# Reading a nanobody interface on MutM

The surface this nanobody covers spans helices, strands and loops, where aromatic and aliphatic side chains lie among charged ones. It belongs to the target, formamidopyrimidine-DNA glycosylase (MutM), a DNA repair enzyme from Thermomicrobium roseum.

Target sequence: PELPEVETIRRTLAPVLIGALVIGALRGEHPEDILLDPWPVFARRVRRHRIVALERRGKYLAARFEDGDRLVIHLGMTGELRLSHPATAPGKHCHLALVLRSLRPLPPSLVDQRQRFLLRYLDIRRFGRIALLDQAGWETFTARLGPEPLDPTLDPRALWSRLRERRTAIKAALLDQALLAGIGNIYADEALFQARLHPARRCQTLSLDEVERLLVALRTVLSAAIENAGTTIRDYRDGQGRAGSFQSRLQVYGKPAGTPCPRCGTGLARIRIAGRSSVFCPRCQPLH

Starting nanobody: EVQLVESGGGLVQPGGSLRLSCAASGFTFSDYMMGWFRQAPGQEREFVAKIIQSGESTRYSDSAEGRFTISRDNAKNTVYLQMNSLKPEDTGVYFCARGWMARYELGMDVWGQGTQVTVSS

Modelled complex:
């Protein structure tokens, strides 16, 4: 999950989670691979807290509690947050669940007679992470993240100035969460295609105009992905368990080499940048 | 002081094997995800493999999948990279790295000095 998938999860969970009281936690299969805190510490600290906001920073979801503490969640590669009725079986790869009580009416398929429901964390590969952070921990953590690409106040000139100091490929820079928060392999390839920039272009060679086009392309692709509930290749699901639909709108990502470019018909090329496969059109995205 | 020290690099013929080791000190090793990265001269550092705290799940780059195996021994504070079927394009300096809470997407926060691997006939 990249920024659009995490934002979709935030939007689809927020109506259910905001206002809910955490009344307990249930241990699953391998919480120690997911939690940064020992289980007894986590289970004690999370109880009796009311969720007042559901926030996103880059690829991170944060449930903010009334006291200012946050439950911070990164889904890794295969992490899933699932709402379920307390009687529903957890399924494979469930590592923990929050037990919540709703202040809002919810469907009987989701809540029991005492208005209880579960937020389960499932993760096949266990690369996700869950941490309880106080305000100071949150500030330390978020200080490492770059600006949000969808923040309308992000100045393209400021981004350009930071890129001028780098000699790496632009795709490698886009994957750096300290430069811009929330961009991964899918949306880097899609935005570079839309901006007509070769993924191997060296950051210091980009003009201000090219950076402006890239930022517009990023915002366009990320917004369209959010409007289509994100991209599901295999595992991503929103807060209601539904697949995203943006995969049908992908222009270059994941396409085999030789596939006709949707803009000009030239065979798409594939190269590797920073250990990641990159797909681009060599005609639309010239290196020079 | 937090340290990662790689060893096991060297010169090997194509098709050969090497096992890299990374000894960790100065922190609670079992609390951290670990990774291997590599850098050829004039190239960007690239991801090779990562492994979660328990060792039960791993991920590889496209070029490493099927040939390399990352493993860890939490009792010995050591992460390994078994490299088989080596190719000249595997030549480079190999670094182990400690994953901070934010995964390798935010970068690793502690790096070793690296060990040289050279694959040539």
């Amino acid at each position: 999950p990249e920024l659009p998938e995490v934002e979709t999860i935030r939007r689809t969970l927020a109506p259910v989670l905001i206002g809910a009281l955490v009344i307990g936690a249930l241990r699953g299969e391998h919480p120690e691979d997911i939690l940064l805190d020992p289980w007894p510490v986590f289970a004690r600290r999370v109880r009796r807290h009311r969720i007042v906001a559901l926030e996103r920073r880059g690829k991170y979801l944060a449930a903010r509690f009334e006291d200012g503490d946050r439950l911070v969640i990164h889904l890794g590669m295969t992490g899933e947050l699932r709402l379920s009725h307390p009687a529903t079986a957890p399924g494979k790869h469930c590592h923990l669940a929050l037990v919540l009580r709703s202040l809002r009416p919810l469907p009987p398929s989701l809540v029991d007679q005492r208005q209880r429901f579960l937020l389960r964390y499932l993760d096949i590969r266990r690369f996700g992470r869950i941490a309880l952070l106080d305000q100071a921990g949150w500030e330390t953590f978020t200080a490492r993240l770059g600006p949000e690409p969808l923040d309308p106040t992000l100045d393209p000139r400021a981004l350009w100035s930071r890129l001028r100091e780098r000699r790496t490929a632009i795709k490698a820079a886009l994957l750096d969460q300290a430069l811009l928060a929330g961009i991964g392999n899918i949306y880097a390839d899609e935005a570079l295609f839309q901006a007509r920039l070769h993924p191997a272009r060296r950051c210091q060679t980009l003009s201000l105009d090219e950076v402006e086009r890239l930022l517009v392309a990023l915002r366009t692709v990320l917004s369209a992905a959010i409007e289509n509930a994100g991209t599901t290749i295999r595992d991503y699901r929103d807060g209601q368990g539904r697949a995203g639909s943006f995969q049908s709108r992908l222009q270059v990502y994941g396409k085999p080499a030789g596939t006709p470019c949707p803009r000009c018909g030239t065979g798409l090329a594939r190269i590797r940048i920073a250990g990641r496969s990159s797909v681009f059109c060599p005609r639309c995205q010239p290196l020079h | 002081e937090v340290q990662l020290v790689e060893s096991g690099g060297g010169l090997v013929q194509p098709g050969g094997s090497l096992r890299l080791s990374c000894a960790a000190s100065g922190f609670t090793f079992s609390d951290y995800m670990m990774g291997w990265f590599r850098q050829a001269p004039g190239q960007e550092r690239e991801f090779v493999a990562k492994i979660i705290q328990s060792g039960e799940s791993t991920r590889y780059s496209d070029s490493a999948e099927g040939r390399f195996t990352i493993s860890r021994d939490n009792a010995k504070n050591t992460v390994y990279l078994q490299m088989n079927s080596l190719k000249p394009e595997d030549t480079g300096v190999y670094f182990c790295a400690r994953g901070w809470m934010a995964r390798y997407e935010l970068g690793m926060d502690v790096w070793g000095q690296g060990t040289q691997v050279t694959v040539s006939s």

Residues are numbered sequentially along each chain, not by an antibody scheme. Every structure and binding outcome here is computed rather than measured. Each design is built on and compared with the baseline, the best sequence so far.

## Design 1

Problem: Are glutamine 53 to serine and glutamate 56 to aspartate, both in CDR2, likely to make the binder stickier?

Solution: No, likely far less sticky, so the baseline stands. Binder Gln53 hydrogen-bonds to target Arg129, and binder Glu56 forms a salt bridge with target Arg126. The variant cannot be placed reliably on the target. Shorter side chains may fall short of these arginines, but neither substitution can be blamed individually.

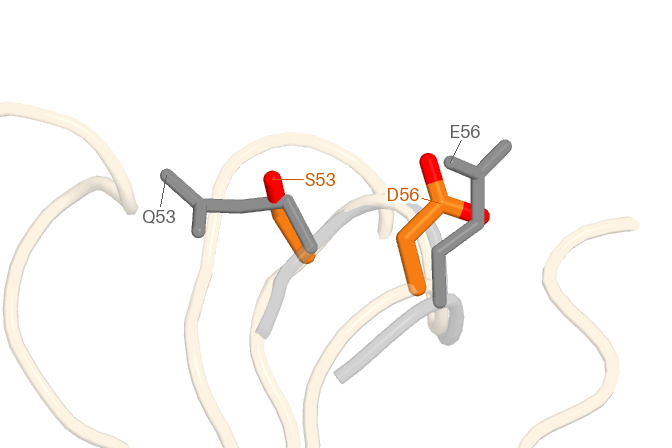
Glutamine 53 to serine and glutamate 56 to aspartate, old binder overlaid on the new pose, with old side chains gray, new ones orange and no target residue (otherwise blue) close enough to draw. In every panel, a dashed line is a polar contact in that particular model; the text follows the consensus of the predictions, so the two can differ.

## Design 2

Problem: With isoleucine 51 to phenylalanine and glutamate 56 to glutamine in CDR2, is the nanobody going to bind worse?

Solution: Yes, it is predicted to bind far worse, and both substitutions are dropped. Binder Ile51 only grazes target Phe127, and the variant has no dependable binding position. Neutral glutamine cannot keep the salt bridge to target Arg126, and phenylalanine might crowd the binder's own fold; either could be responsible.

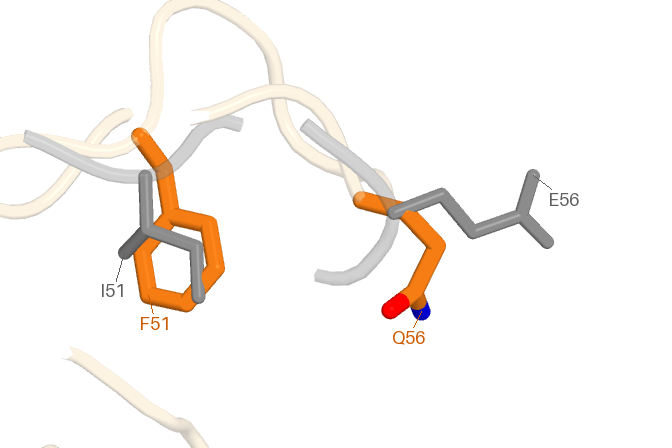
Isoleucine 51 to phenylalanine and glutamate 56 to glutamine, old binder overlaid on the new pose, with no target residue nearby.

## Design 3

Problem: Pick the word for binding after glutamine 53 to asparagine in CDR2 and arginine 103 to tyrosine in CDR3: stronger or weaker?

Solution: Stronger, by prediction, and both enter the baseline. Binder Asn53 keeps the hydrogen bond to target Arg129, adds another to the target's Glu32 backbone and rests against its Asp33. Binder Arg103 has no consistent partner, whereas Tyr103 lies against target Lys59 and His74. These gains plausibly outweigh binder Leu106 losing target Phe141, though each substitution's share is unknown.

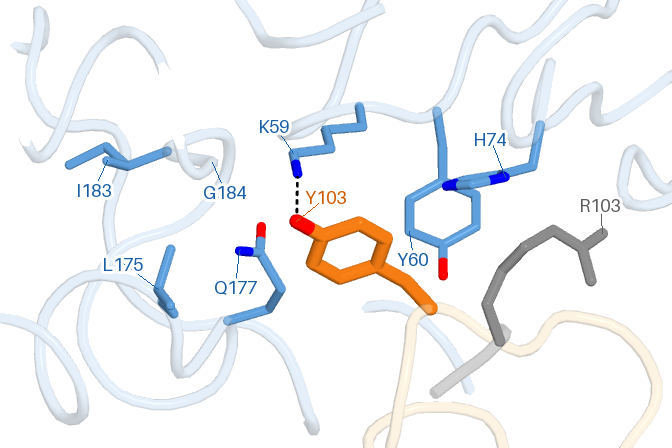
Arginine 103 to tyrosine, with target Lys59, Tyr60, His74 and Gln177.

## Design 4

Problem: Are isoleucine 52 to lysine and serine 54 to glutamine, in CDR2, likely to make the binder stickier?

Solution: No, likely much less sticky; neither is kept. Binder Ile52 nestles against target Asp33, Arg126 and Phe127, while binder Ser54 hydrogen-bonds to that aspartate. No trustworthy complex emerges for the variant. Added charge or length could disrupt this close fit.

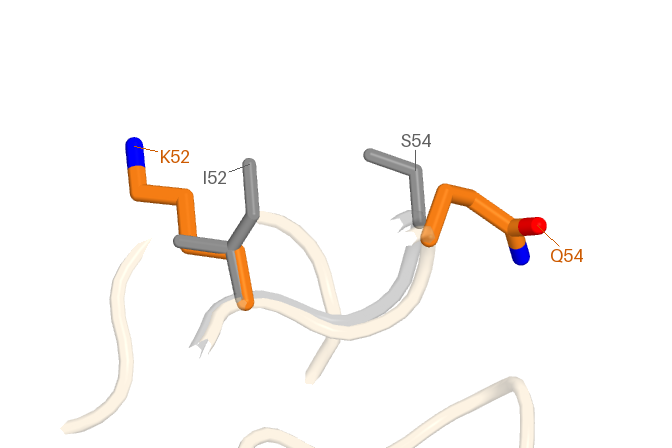
Isoleucine 52 to lysine and serine 54 to glutamine, old binder overlaid on the new pose, with no target residue in range.

## Design 5

Problem: Is the CDR3 variant methionine 101 to glutamate going to bind worse?

Solution: No, it is expected to bind about equally, and the baseline keeps methionine. Binder Met101 touches target Tyr60, Val72, Arg129 and Phe141; glutamate trades this for a hydrogen bond to target His74. In the binder's framework, Asp62 gains a salt bridge to target Arg272, while contacts with target Thr168, Ala274 and Gly275 disappear. Gains and losses may roughly cancel.

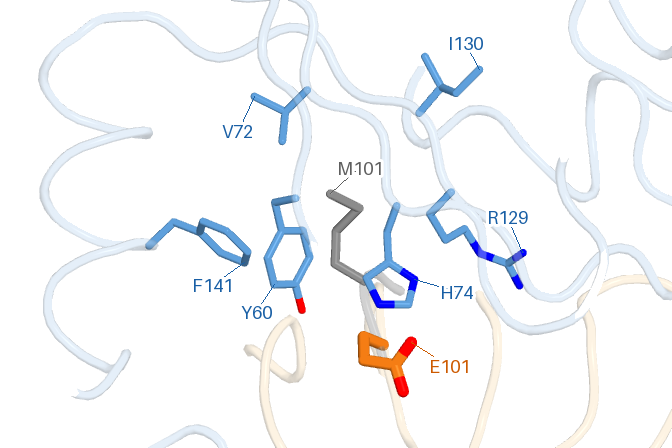
Methionine 101 to glutamate, with target Tyr60, Val72, His74, Arg129 and Phe141.

## Design 6

Problem: Which describes binding after serine 54 to alanine in CDR2: stronger or weaker?

Solution: Far weaker, as modelled, so serine stays. Binder Ser54 holds target Asp33 through both backbone and side-chain hydrogen bonds; with alanine, the binder's placement becomes uncertain. Since only a hydroxyl is removed, that group's bond to the carboxylate is probably an important anchor.

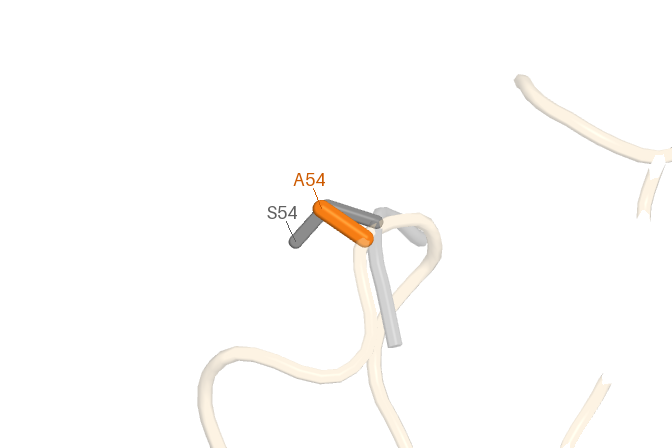
Serine 54 to alanine, old binder overlaid on the new pose, with no target residue near enough to show.

## Design 7

Problem: Are serine 54 to threonine in CDR2 and tyrosine 103 to arginine in CDR3 likely to make the binder stickier?

Solution: No, likely far less sticky, leaving the baseline unchanged. Binder Ser54 engages target Asp33, and binder Tyr103 meets target Lys59 and His74, but the variant's contacts cannot be trusted. The starting nanobody docks with Arg103, so suspicion leans toward threonine's extra methyl group, although this pair does not isolate it.

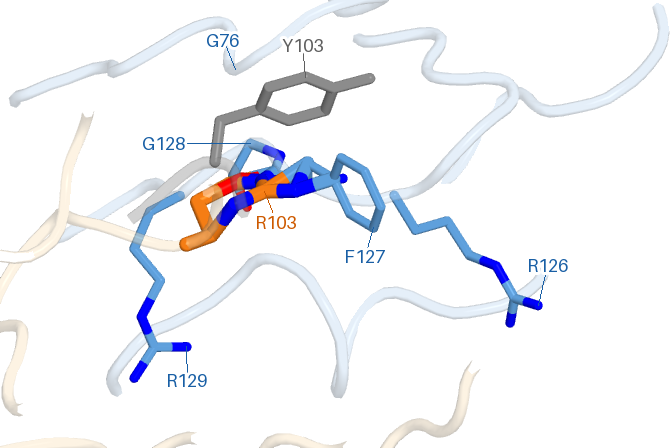
Tyrosine 103 to arginine, old binder overlaid on the new pose, with target Gly76, Arg126, Phe127 and Arg129.

## Design 8

Problem: With isoleucine 52 to methionine in CDR2 and tyrosine 103 to arginine in CDR3, is binding going to be worse?

Solution: Yes, far worse in the prediction, and both are discarded. No credible docking results. Flexible methionine may not reproduce branched isoleucine's fit against target Asp33, Arg126 and Phe127, but the simultaneous loss of the binder's Tyr103 ring clouds that inference.

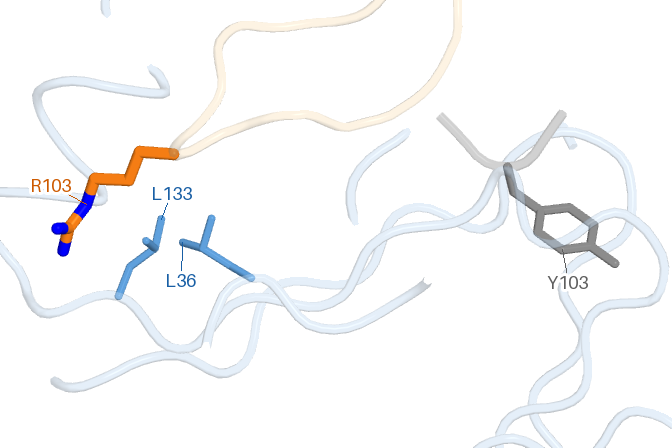
Tyrosine 103 to arginine, old binder overlaid on the new pose, with target Leu36 and Leu133.

## Design 9

Problem: Choose the word for binding after methionine 101 to tryptophan and alanine 102 to glutamate in CDR3: stronger or weaker?

Solution: Stronger, as computed, and both carry forward. Binder Trp101 retains methionine's partners and adds target Leu36, His74 and Ala131. Binder Ala102 merely brushes target His74, whereas Glu102 hydrogen-bonds to target Tyr60. The broad indole ring plausibly covers this largely hydrophobic patch more fully, though the new hydrogen bond may also contribute.

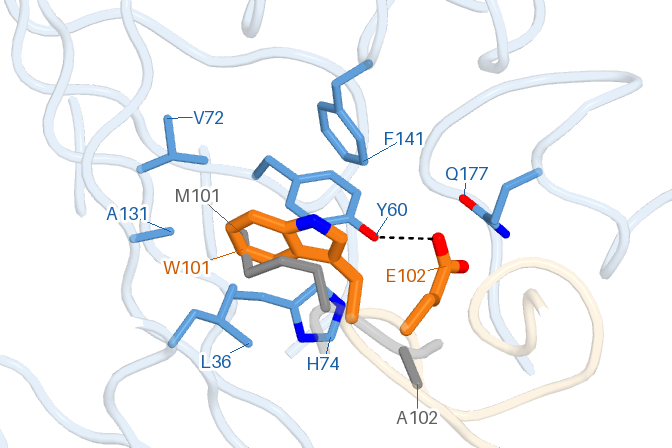
Methionine 101 to tryptophan and alanine 102 to glutamate, with target Leu36, Tyr60, Val72, His74, Ala131 and Phe141.

## Design 10

Problem: Is arginine 59 to leucine in CDR2 likely to make the binder stickier?

Solution: Yes, likely stickier, and leucine joins the baseline. Binder Arg59 lies against target Met77 and Phe127 but brings positive charge near target Arg125 and Arg276. Leucine preserves the packing and presumably relieves the repulsion, even though binder Asp62 loses its hydrogen bond to the target's Ser277 backbone.

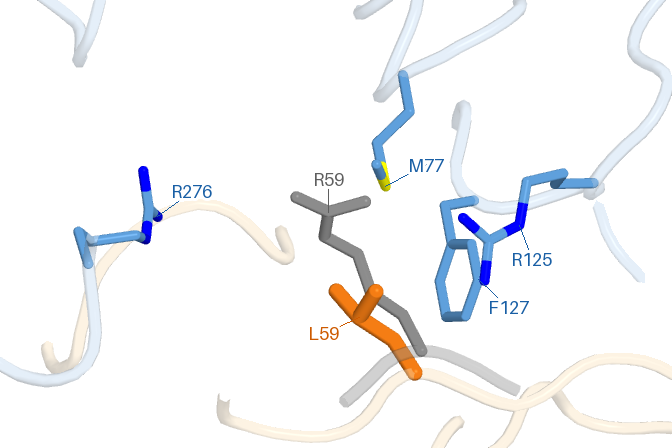
Arginine 59 to leucine, with target Met77, Arg125, Phe127 and Arg276.

## Design 11

Problem: Is the CDR1 variant methionine 33 to glutamate going to bind worse?

Solution: Yes, predicted binding is worse, so methionine remains. Packing against target Phe127 gives way to a salt bridge with target Arg129. Despite some gains elsewhere, binder Trp101 also loses touch with target Val72, Ala131 and Phe141. The charge pair apparently fails to repay the lost hydrophobic contact.

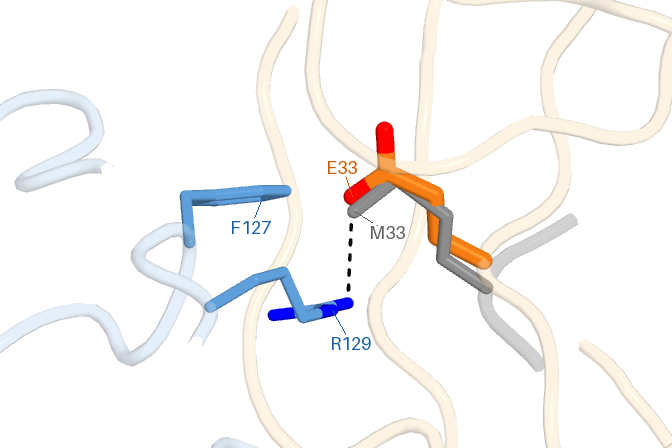
Methionine 33 to glutamate, with target Phe127 and Arg129.

## Design 12

Problem: Stronger or weaker: which fits binding after lysine 50 to threonine in CDR2?

Solution: Stronger, as modelled, making this the baseline. Both side chains touch target Phe127, so local contacts alone do not explain the result. Elsewhere, binder Met33 meets target Arg129, binder Phe47 hydrogen-bonds backbone to backbone with target Ala274, and the binder's Trp101 backbone bonds to target His74. A smaller, neutral residue may let the surfaces settle together.

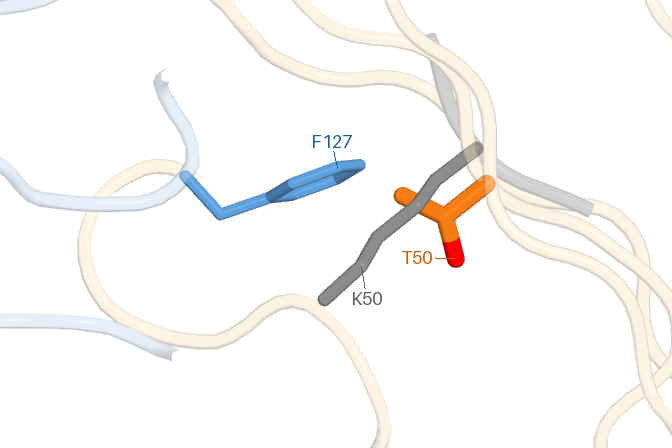
Lysine 50 to threonine, with target Phe127.

## Design 13

Problem: Are tryptophan 101 to threonine and tyrosine 104 to glutamate, in CDR3, likely to make the binder stickier?

Solution: No, likely less sticky, and the baseline holds. Of tryptophan's partners, binder Thr101 keeps only target Tyr60 and His74. Binder Tyr104 leans on target Arg276, while Glu104 instead forms a salt bridge with target Lys59 and touches target Gln177. The binder also shifts, rearranging its framework contacts. Losing either ring could explain the decline.

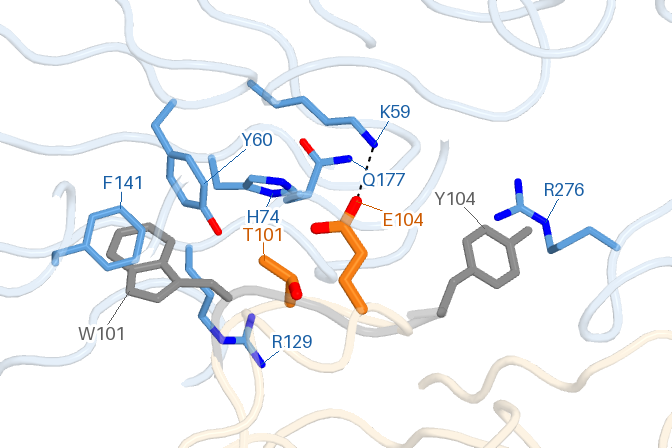
Tryptophan 101 to threonine and tyrosine 104 to glutamate, with target Lys59, Tyr60, His74, Gln177 and Arg276.

## Design 14

Problem: Is the CDR2 variant isoleucine 52 to tryptophan going to bind worse?

Solution: Yes, it is expected to bind far worse, and isoleucine is retained. Its fit against target Asp33, Arg126 and Phe127 gives way to an unreliable placement. Tryptophan is probably too bulky; together with the paired lysine and methionine substitutions, this suggests the site needs a particular shape as well as hydrophobicity.

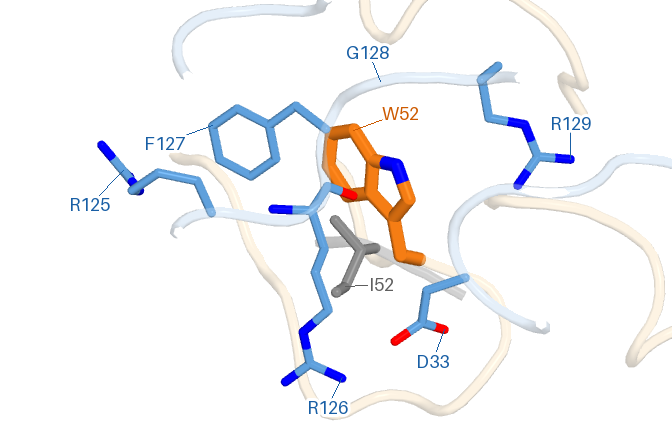
Isoleucine 52 to tryptophan, with target Asp33, Arg125, Arg126, Phe127 and Arg129.

## Design 15

Problem: Pick the word for binding after tryptophan 101 to methionine in CDR3: stronger or weaker?

Solution: Weaker, by prediction, so tryptophan stays. Binder Met101 touches target Leu36, Tyr60, Arg129 and Phe141 and keeps the backbone hydrogen bond to target His74, but loses packing against target Val72, His74 and Ala131. Because binder Glu102 remains, this isolates a benefit from tryptophan, probably its wider coverage.

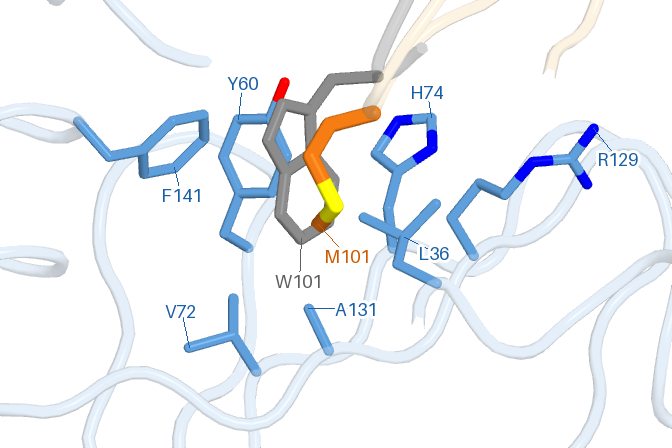
Tryptophan 101 to methionine, with target Tyr60, Val72, His74, Ala131 and Phe141.

## What this target wants from a binder

The best overall is Design 12, predicted to bind far better than the start. It carries the substituted residues Thr50, Asn53, Leu59, Trp101, Glu102 and Tyr103.

Final sequence: EVQLVESGGGLVQPGGSLRLSCAASGFTFSDYMMGWFRQAPGQEREFVATIINSGESTLYSDSAEGRFTISRDNAKNTVYLQMNSLKPEDTGVYFCARGWWEYYELGMDVWGQGTQVTVSS

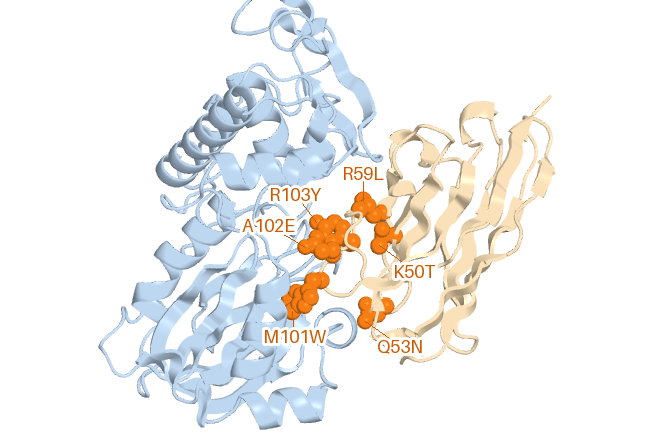
The whole final complex, target pale blue and binder pale orange, with side chains that differ from the start as orange spheres.

In the binder's CDR2, the predictions favor a precise fit: branched Ile52 against target Asp33, Arg126 and Phe127, and Ser54's small hydroxyl side chain on that aspartate. They prefer neutral Thr50 and Leu59, along with CDR1's hydrophobic Met33, around target Phe127. Binder Asn53 and Glu56 supply polar partners for target Arg129 and Arg126, though their support comes only from paired substitutions.

In CDR3, the predictions favor a large aromatic at 101, spanning target Tyr60, Val72, His74, Arg129, Ala131 and Phe141. Binder Glu102 bonds to target Tyr60, binder Tyr103 ends up against target Gly76, Met77 and Phe127, and binder Tyr104 meets target Arg276, but none is tested alone.

The predictions argue against reshaping binder positions 52 and 54, against long positive side chains at 50 and 59, and against giving up packing for a salt bridge, even on a surface this rich in arginine.